Scientist: How does a nanobody grip a surface where greasy helical side chains lie among acids, lysines and loop backbone?

Colleague: It has to cover the hydrocarbon without stranding polar groups away from water. That is the problem at this site on bacterial 7,8-dihydroneopterin aldolase. Nothing here is assayed, and both the structures and the effects on binding are predicted.

Scientist: The target sequence is: MGKIYLKNMKFYAYHGCLGEEKKIGADYVVNLEVTANLENPSKTDKLKDAIDYVLLNEIVGVEMKKRSNLLENVADRIAKSVFNSFTSVDAVKVLVSKKNPPVRGSLDDVSVSIKRKRN

The starting nanobody, numbered sequentially rather than by an antibody scheme, is: EVQLVESGGGVVQPGGSLRLSCAASGSIFSDYNMAWYRQAPGKQRELVALILSRGAIFSADSVKGRFTISRVNAKDTVYLQMNSLRPEDTALYYCYMSAYRSGSIKYYWGQGTLVTVSS

Predicted starting complex, target first:
């Protein structure tokens, strides 16, 4: 089993429950770890077992553009979309970070991480 | 040597329709992903729609309900049916393909076909 990392994918999005979050938006960073059998393409010589990281990045972007109230919901949606798109994927770890959240203090970000296995 | 050849672009009035096609020439791949991107003057290239080798489809929110991506694997061809066209759809439309070849994923881009929506 091998891992593919898409690190620090940057988005502007409108997640959150607060009115200003829905209207103004915020900067987001997404980190994705995909666990798959990277030897499958050499054994089967078929693309369906290989992972196109260009399109993986685009799929994350599509899901990030769909507004959610909770960061957990968008993180879960990204994981589900990756599983549905690439059958060779056994596990997904998604980290969604909202930069400069509307929280008193000097927080750089608020992050939600989920890990899912194919079942 | 694989080349992507786009066709079907042109000038159309608002509310009109066009059908773009993209054919892979040179070599035939049994499994591949395909997508359409567009780039309007002064803007960054953006995903319009993609279709994965397993048939999963993703589309930009701006074109949902109006544009339909489809593929005919026997012809190594992807189509973009564009309905209810608007002036903001004016752009150079690029075909993208990824395919597994020679131990790795290969990426191909077409030269683009121009779509102009104006009265």
């Amino acid at each position: 089993m091998g891992k593919i990392y898409l690190k620090n994918m940057k988005f502007y999005a409108y997640h959150g429950c607060l009115g200003e979050e829905k209207k103004i938006g915020a900067d987001y960073v997404v980190n994705l770890e995909v666990t798959a059998n990277l030897e499958n393409p050499s054994k089967t010589d078929k693309l369906k077992d290989a992972i196109d990281y260009v399109l993986l990045n685009e799929i994350v972007g599509v899901e990030m553009k769909k507004r959610s109230n909770l960061l957990e919901n968008v993180a879960d949606r990204i994981a589900k979309s990756v599983f549905n798109s690439f059958t060779s994927v056994d596990a997904v770890k998604v980290l969604v970070s909202k930069k400069n959240p509307p929280v008193r203090g000097s927080l750089d970000d608020v992050s939600v991480s989920i890990k899912r296995k194919r079942n | 040597e694989v080349q992507l050849v786009e066709s079907g672009g042109g000038v159309v009035q608002p509310g009109g329709s066009l059908r773009l096609s993209c054919a892979a020439s040179g070599s035939i791949f049994s499994d591949y992903n395909m997508a359409w991107y567009r780039q309007a003057p002064g803007k960054q290239r953006e995903l319009v729609a993609l279709i994965l080798s397993r048939g999963a489809i993703f589309s930009a929110d701006s074109v949902k309900g109006r544009f339909t991506i489809s593929r005919v694997n026997a012809k190594d061809t992807v189509y973009l049916q564009m309905n209810s066209l608007r002036p903001e759809d004016t752009a150079l439309y690029y075909c993208y393909m990824s395919a597994y070849r020679s131990g790795s994923i290969k990426y191909y881009w077409g030269q683009g076909t121009l779509v102009t929506v104006s009265s």

What happens with L52→F, in the binder's CDR2?

Colleague: Predicted binding is reduced. The leucine rests against target L55 and S85. Phenylalanine is also hydrophobic, but the mutant has no reliable pose, so contacts cannot explain the loss.

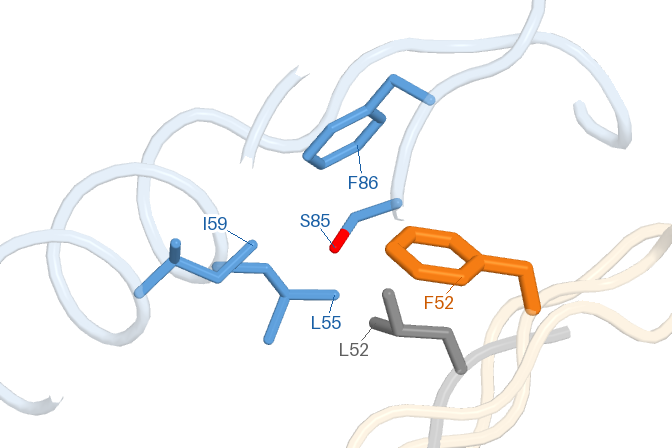
L52→F near target L55, I59, S85 and F86, with the old side chain gray, the new one orange and target residues blue. These views use one predicted model apiece and draw its polar contacts as dashes; the description keeps to bonds found in a majority of the models.

Scientist: And S98→D, in CDR3?

Colleague: That is a predicted loss. Serine hydrogen-bonds to target D52. The mutant's placement is uncertain, but replacing a donor with an acid beside another acid probably causes repulsion.

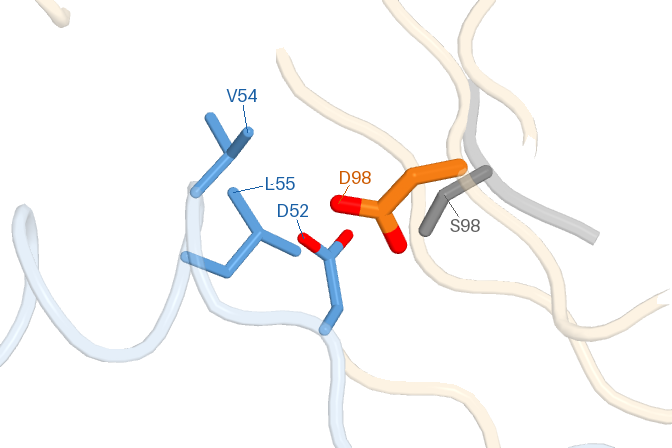
S98→D laid onto the earlier pose, near target D52, V54 and L55.

Scientist: What about R54→Y, in CDR2?

Colleague: It comes out behind in the prediction. Arginine lies against target T87. A rigid ring may fit that loop less readily, though there is no trustworthy pose to show it.

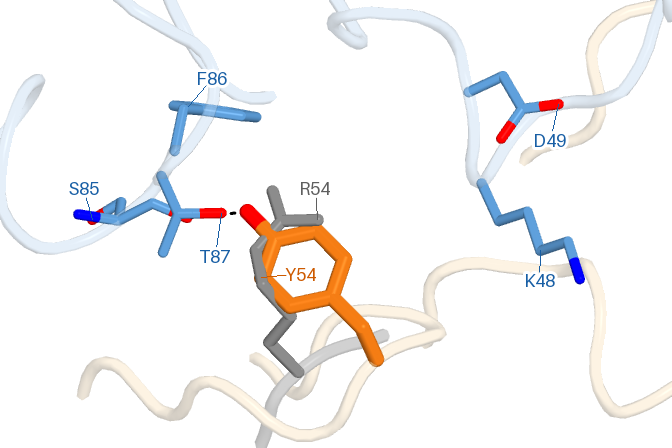
R54→Y with target K48, D49, S85, F86 and T87.

Scientist: How does A99→G + I105→V fare, in CDR3?

Colleague: Predicted binding is reduced, so the starting design stays. Binder A99 only grazes target L47, while I105 covers target A50, I51 and D52. The mutant cannot be placed with confidence. A looser backbone or a smaller hydrophobic side chain could be responsible.

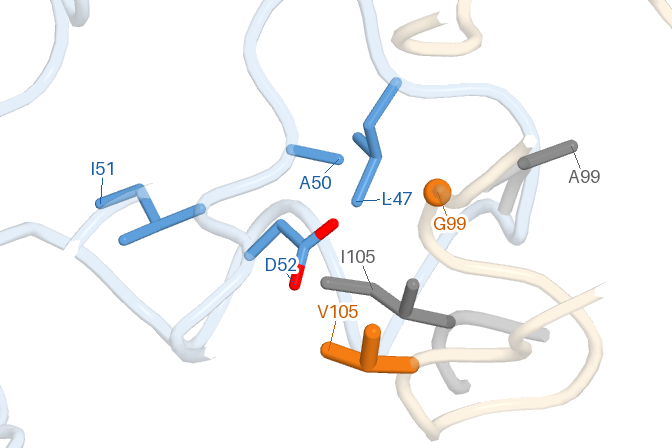
A99→G + I105→V with target L47, A50, I51 and D52.

Scientist: And R54→S + F58→L, in CDR2?

Colleague: A predicted gain makes this the best design so far. Binder position 54 trades contact with target T87 for a hydrogen bond to the backbone of target S85, a suitable job for a short hydroxyl side chain. Leucine keeps the old ring's contact with target I59 but not V62 in this pose, and binder Y107 leaves target Y53. Both swaps carry forward, though this comparison cannot divide the credit.

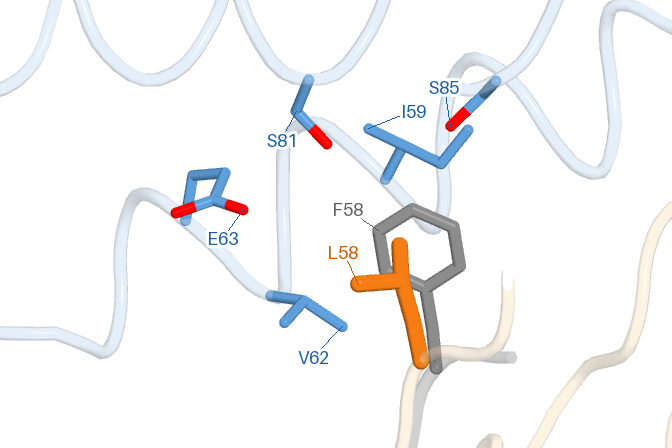
F58→L with target I59, V62, E63, S81 and S85.

Scientist: From there, what does S54→N + S98→D do?

Colleague: Predicted binding is greatly reduced, and no convincing pose emerges. Binder S54 bonds to target S85 backbone and binder S98 to target D52, so both links are at risk. Aspartate is suspect from its earlier loss, but asparagine's share is unknown.

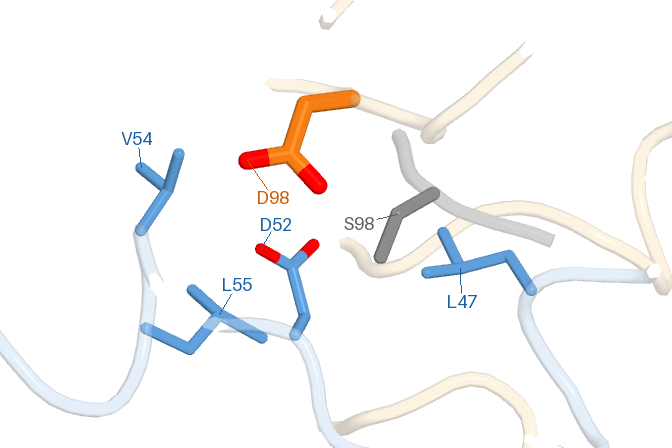
S98→D with target L47, D52, V54 and L55.

Scientist: What about Y100→M + I105→V, in CDR3?

Colleague: It comes out far behind in the prediction. Tyrosine hydrogen-bonds to the backbone of target P41 and S42 and spreads across the neighbouring loop. Methionine lacks the hydroxyl and touches only target D45 and L47. Valine gives up target A50, I51 and D52 for L47. Binder Y107 gains target D52, but CDR2 loses some packing at target S85 and F86. Thinner loop coverage plausibly matters, through either swap or both.

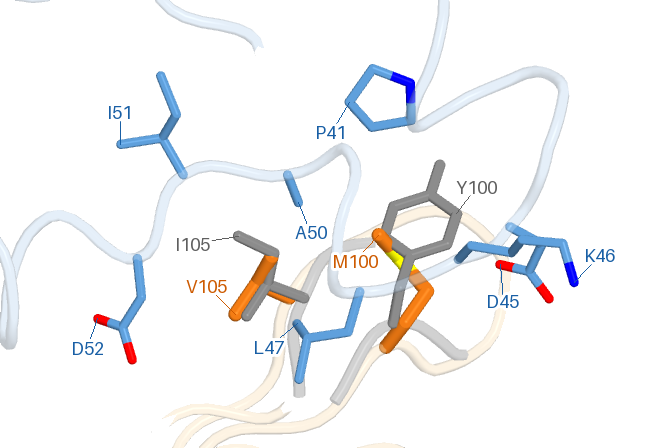
Y100→M + I105→V with target P41, D45, K46, L47, A50, I51 and D52.

Scientist: And L52→F on the present background?

Colleague: Predicted binding is improved, and the swap is kept. The ring retains leucine's contacts with target L55, S85 and F86 and also reaches I59, apparently filling the hydrophobic patch better. Binder N33 and S54 gain hydrogen bonds to the backbone of target A50 and N84 respectively, and binder L50 meets target L55, although binder D31 loses its bond to target L47 backbone. The same swap loses on the starting design, so its value seems to depend on binder positions 54, 58 or both.

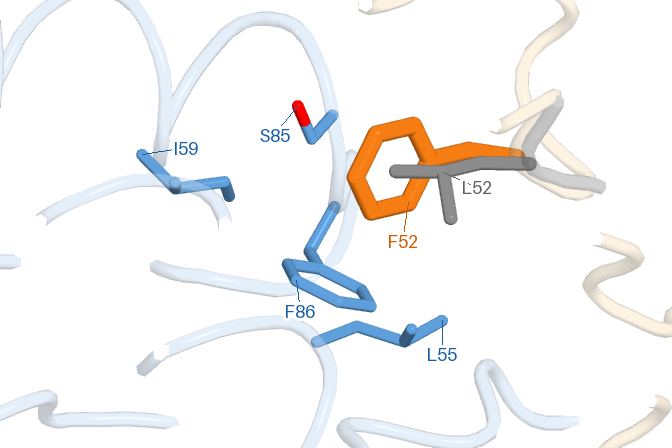
L52→F with target L55, I59, S85 and F86.

Scientist: How about Y96→K, in CDR3?

Colleague: That brings a large predicted loss. Tyrosine both hydrogen-bonds to target D52 and leans on target L55. Lysine could in principle pair with the acid, but it yields no dependable pose, suggesting that charge cannot replace the ring and hydroxyl.

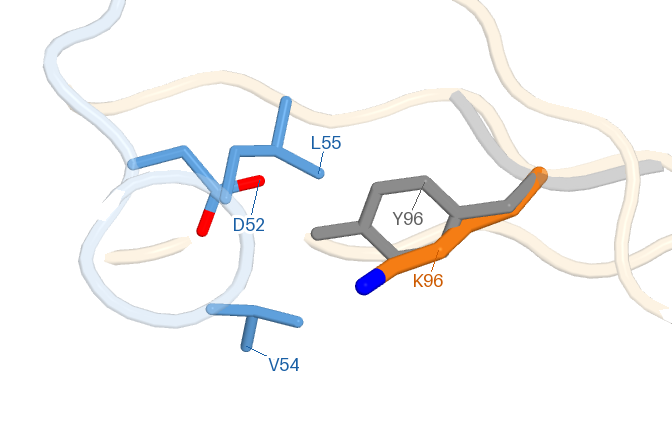
Y96→K laid onto the earlier pose, near target D52, V54 and L55.

Scientist: And N33→L + F52→Y, across CDR1 and CDR2?

Colleague: Predicted binding is sharply reduced. Binder N33 touches target L55 and bonds to target A50 backbone, a bond leucine's side chain cannot make. Tyrosine brings a hydroxyl toward the greasy patch around target I59 and F86. Either could hurt, and the new arrangement is unresolved.

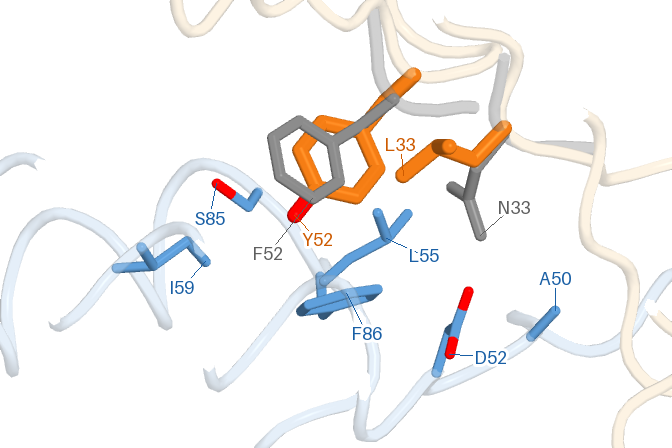
N33→L + F52→Y laid onto the earlier pose, near target A50, D52, L55, I59, S85 and F86.

Scientist: What does F52→S do?

Colleague: The mutant falls far behind in the prediction, without a settled pose. Serine is probably too small and polar to replace a ring spanning target L55, I59, S85 and F86.

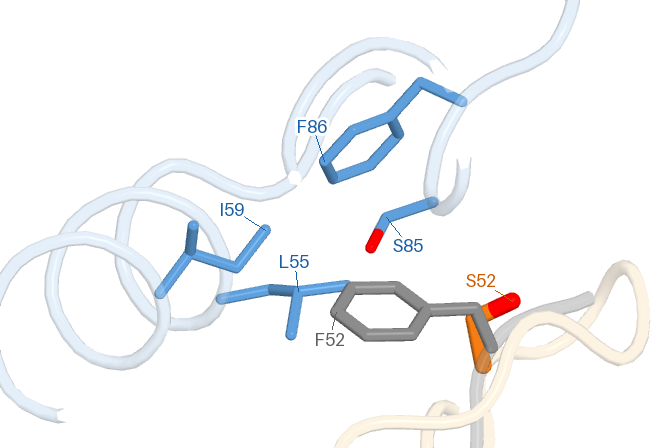
F52→S with target L55, I59, S85 and F86.

Scientist: And Y107→R, in CDR3?

Colleague: It comes out ahead in the prediction and becomes the best design so far. Tyrosine here touches only target D52. Arginine forms a salt bridge with that acid and also lies along target Y53 and V54, while binder I105 adds contact with target D52. A long chain with a positive tip seems to supply packing and charge pairing together.

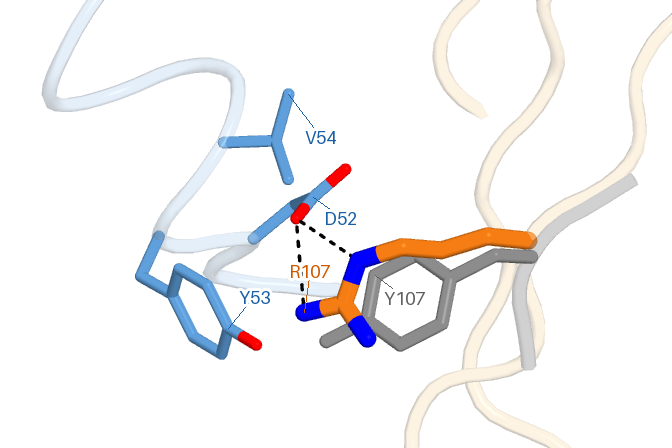
Y107→R with target D52, Y53 and V54.

Scientist: What about L58→F, restoring the original CDR2 residue?

Colleague: It is a predicted loss, so leucine stays. Leucine now touches target I59 and V62. Phenylalanine keeps those and adds target S81, and binder A56 meets target S85. The contacts don't explain the loss, but this single swap does show that leucine is preferred in this background.

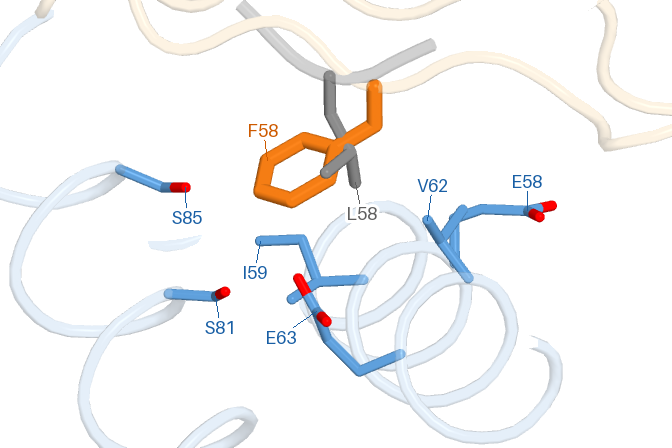
L58→F with target E58, I59, V62, E63, S81 and S85.

Scientist: How does S98→R + Y100→Q fare, in CDR3?

Colleague: Predicted binding is much reduced. Arginine replaces serine's hydrogen bond to target D52 with a salt bridge and touches target V54. Glutamine exchanges tyrosine's packing at target K48 and A50 for K46 and L47, bonding to the backbone of target D45 and L47. But the whole binder shifts. Despite fresh contacts at target L47, K48 and K66, binder N33 loses its bond to target A50, binder Y37 its packing against target E58, and binder D31 its contact with target L47. The local additions may cost the wider fit.

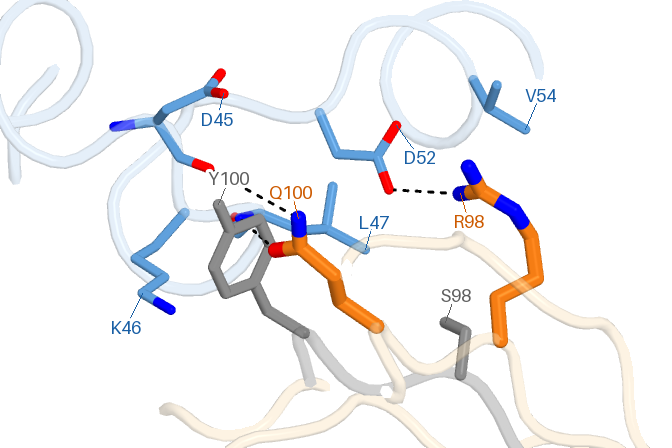
S98→R + Y100→Q, with the old binder laid onto the new pose, near target D45, K46, L47, D52 and V54.

Scientist: And F52→T + Y96→M?

Colleague: The predicted loss is large, with no credible pose. The swaps remove both rings flanking target L55, along with the hydroxyl that bonds to target D52. That fits the earlier single swaps away from these aromatics, though their shares here are inseparable.

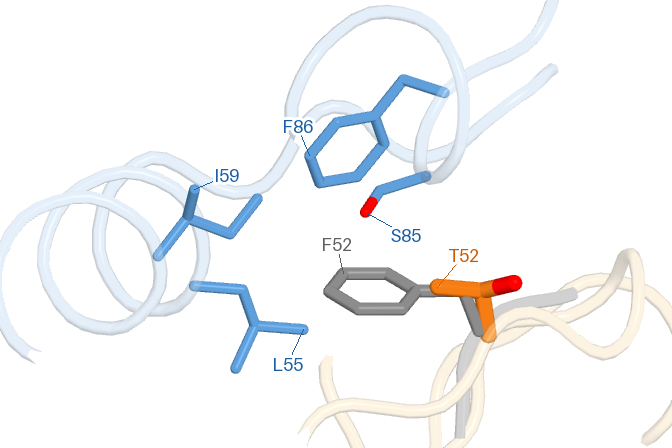
F52→T laid onto the earlier pose, near target L55, I59, S85 and F86.

Scientist: What about F52→S + A56→H, in CDR2?

Colleague: It lands far behind in the prediction, and its placement is unclear. Binder A56 only brushes target N84 and S85, whereas F52 covers the hydrophobic patch. F52→S alone already gives a large predicted loss. Histidine does not rescue it, and its own effect is unknown.

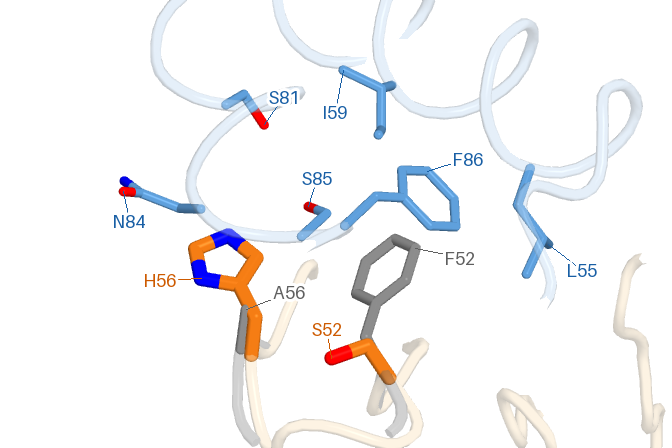
F52→S + A56→H laid onto the earlier pose, near target L55, I59, S81, N84, S85 and F86.

Scientist: Which design is best overall?

Colleague: The one carrying L52→F + R54→S + F58→L + Y107→R. It comes out far ahead of the start in the prediction, with a confidently modelled interface.

Its sequence is: EVQLVESGGGVVQPGGSLRLSCAASGSIFSDYNMAWYRQAPGKQRELVALIFSSGAILSADSVKGRFTISRVNAKDTVYLQMNSLRPEDTALYYCYMSAYRSGSIKRYWGQGTLVTVSS

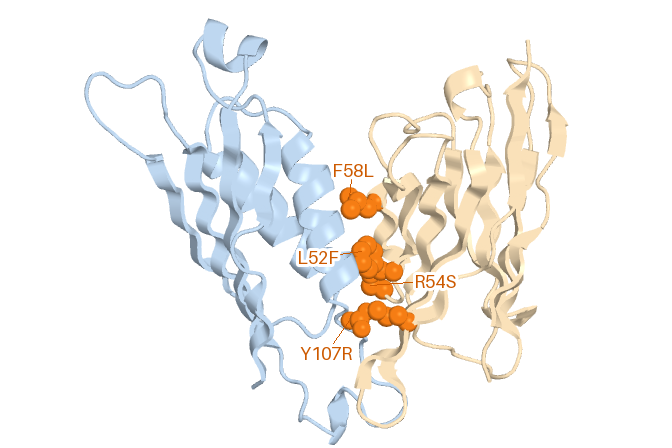
The whole final complex, with the target pale blue, the binder pale orange and side chains that differ from the start as orange spheres.

Scientist: So what does this target want from a binder?

Colleague: The predictions favor hydrophobic cover over target L55, I59, V62 and F86, supplied by phenylalanine at binder 52 and leucine at 58, with a small serine at 54 bonding to nearby target backbone. Around target D52, they favor hydroxyls from binder Y96 and S98 and a salt bridge from R107. Binder N33, Y100 and I105 hold the adjoining target loop, though they are changed only in paired swaps. Framework Y37 bonds to target E58 and is never varied.

They argue against an acid at binder 98, a small polar residue at 52, lysine at 96, and trimming 100 and 105 together. Extra contacts or opposite charges are not enough in themselves, and seem to help predicted binding only when the surrounding fit survives.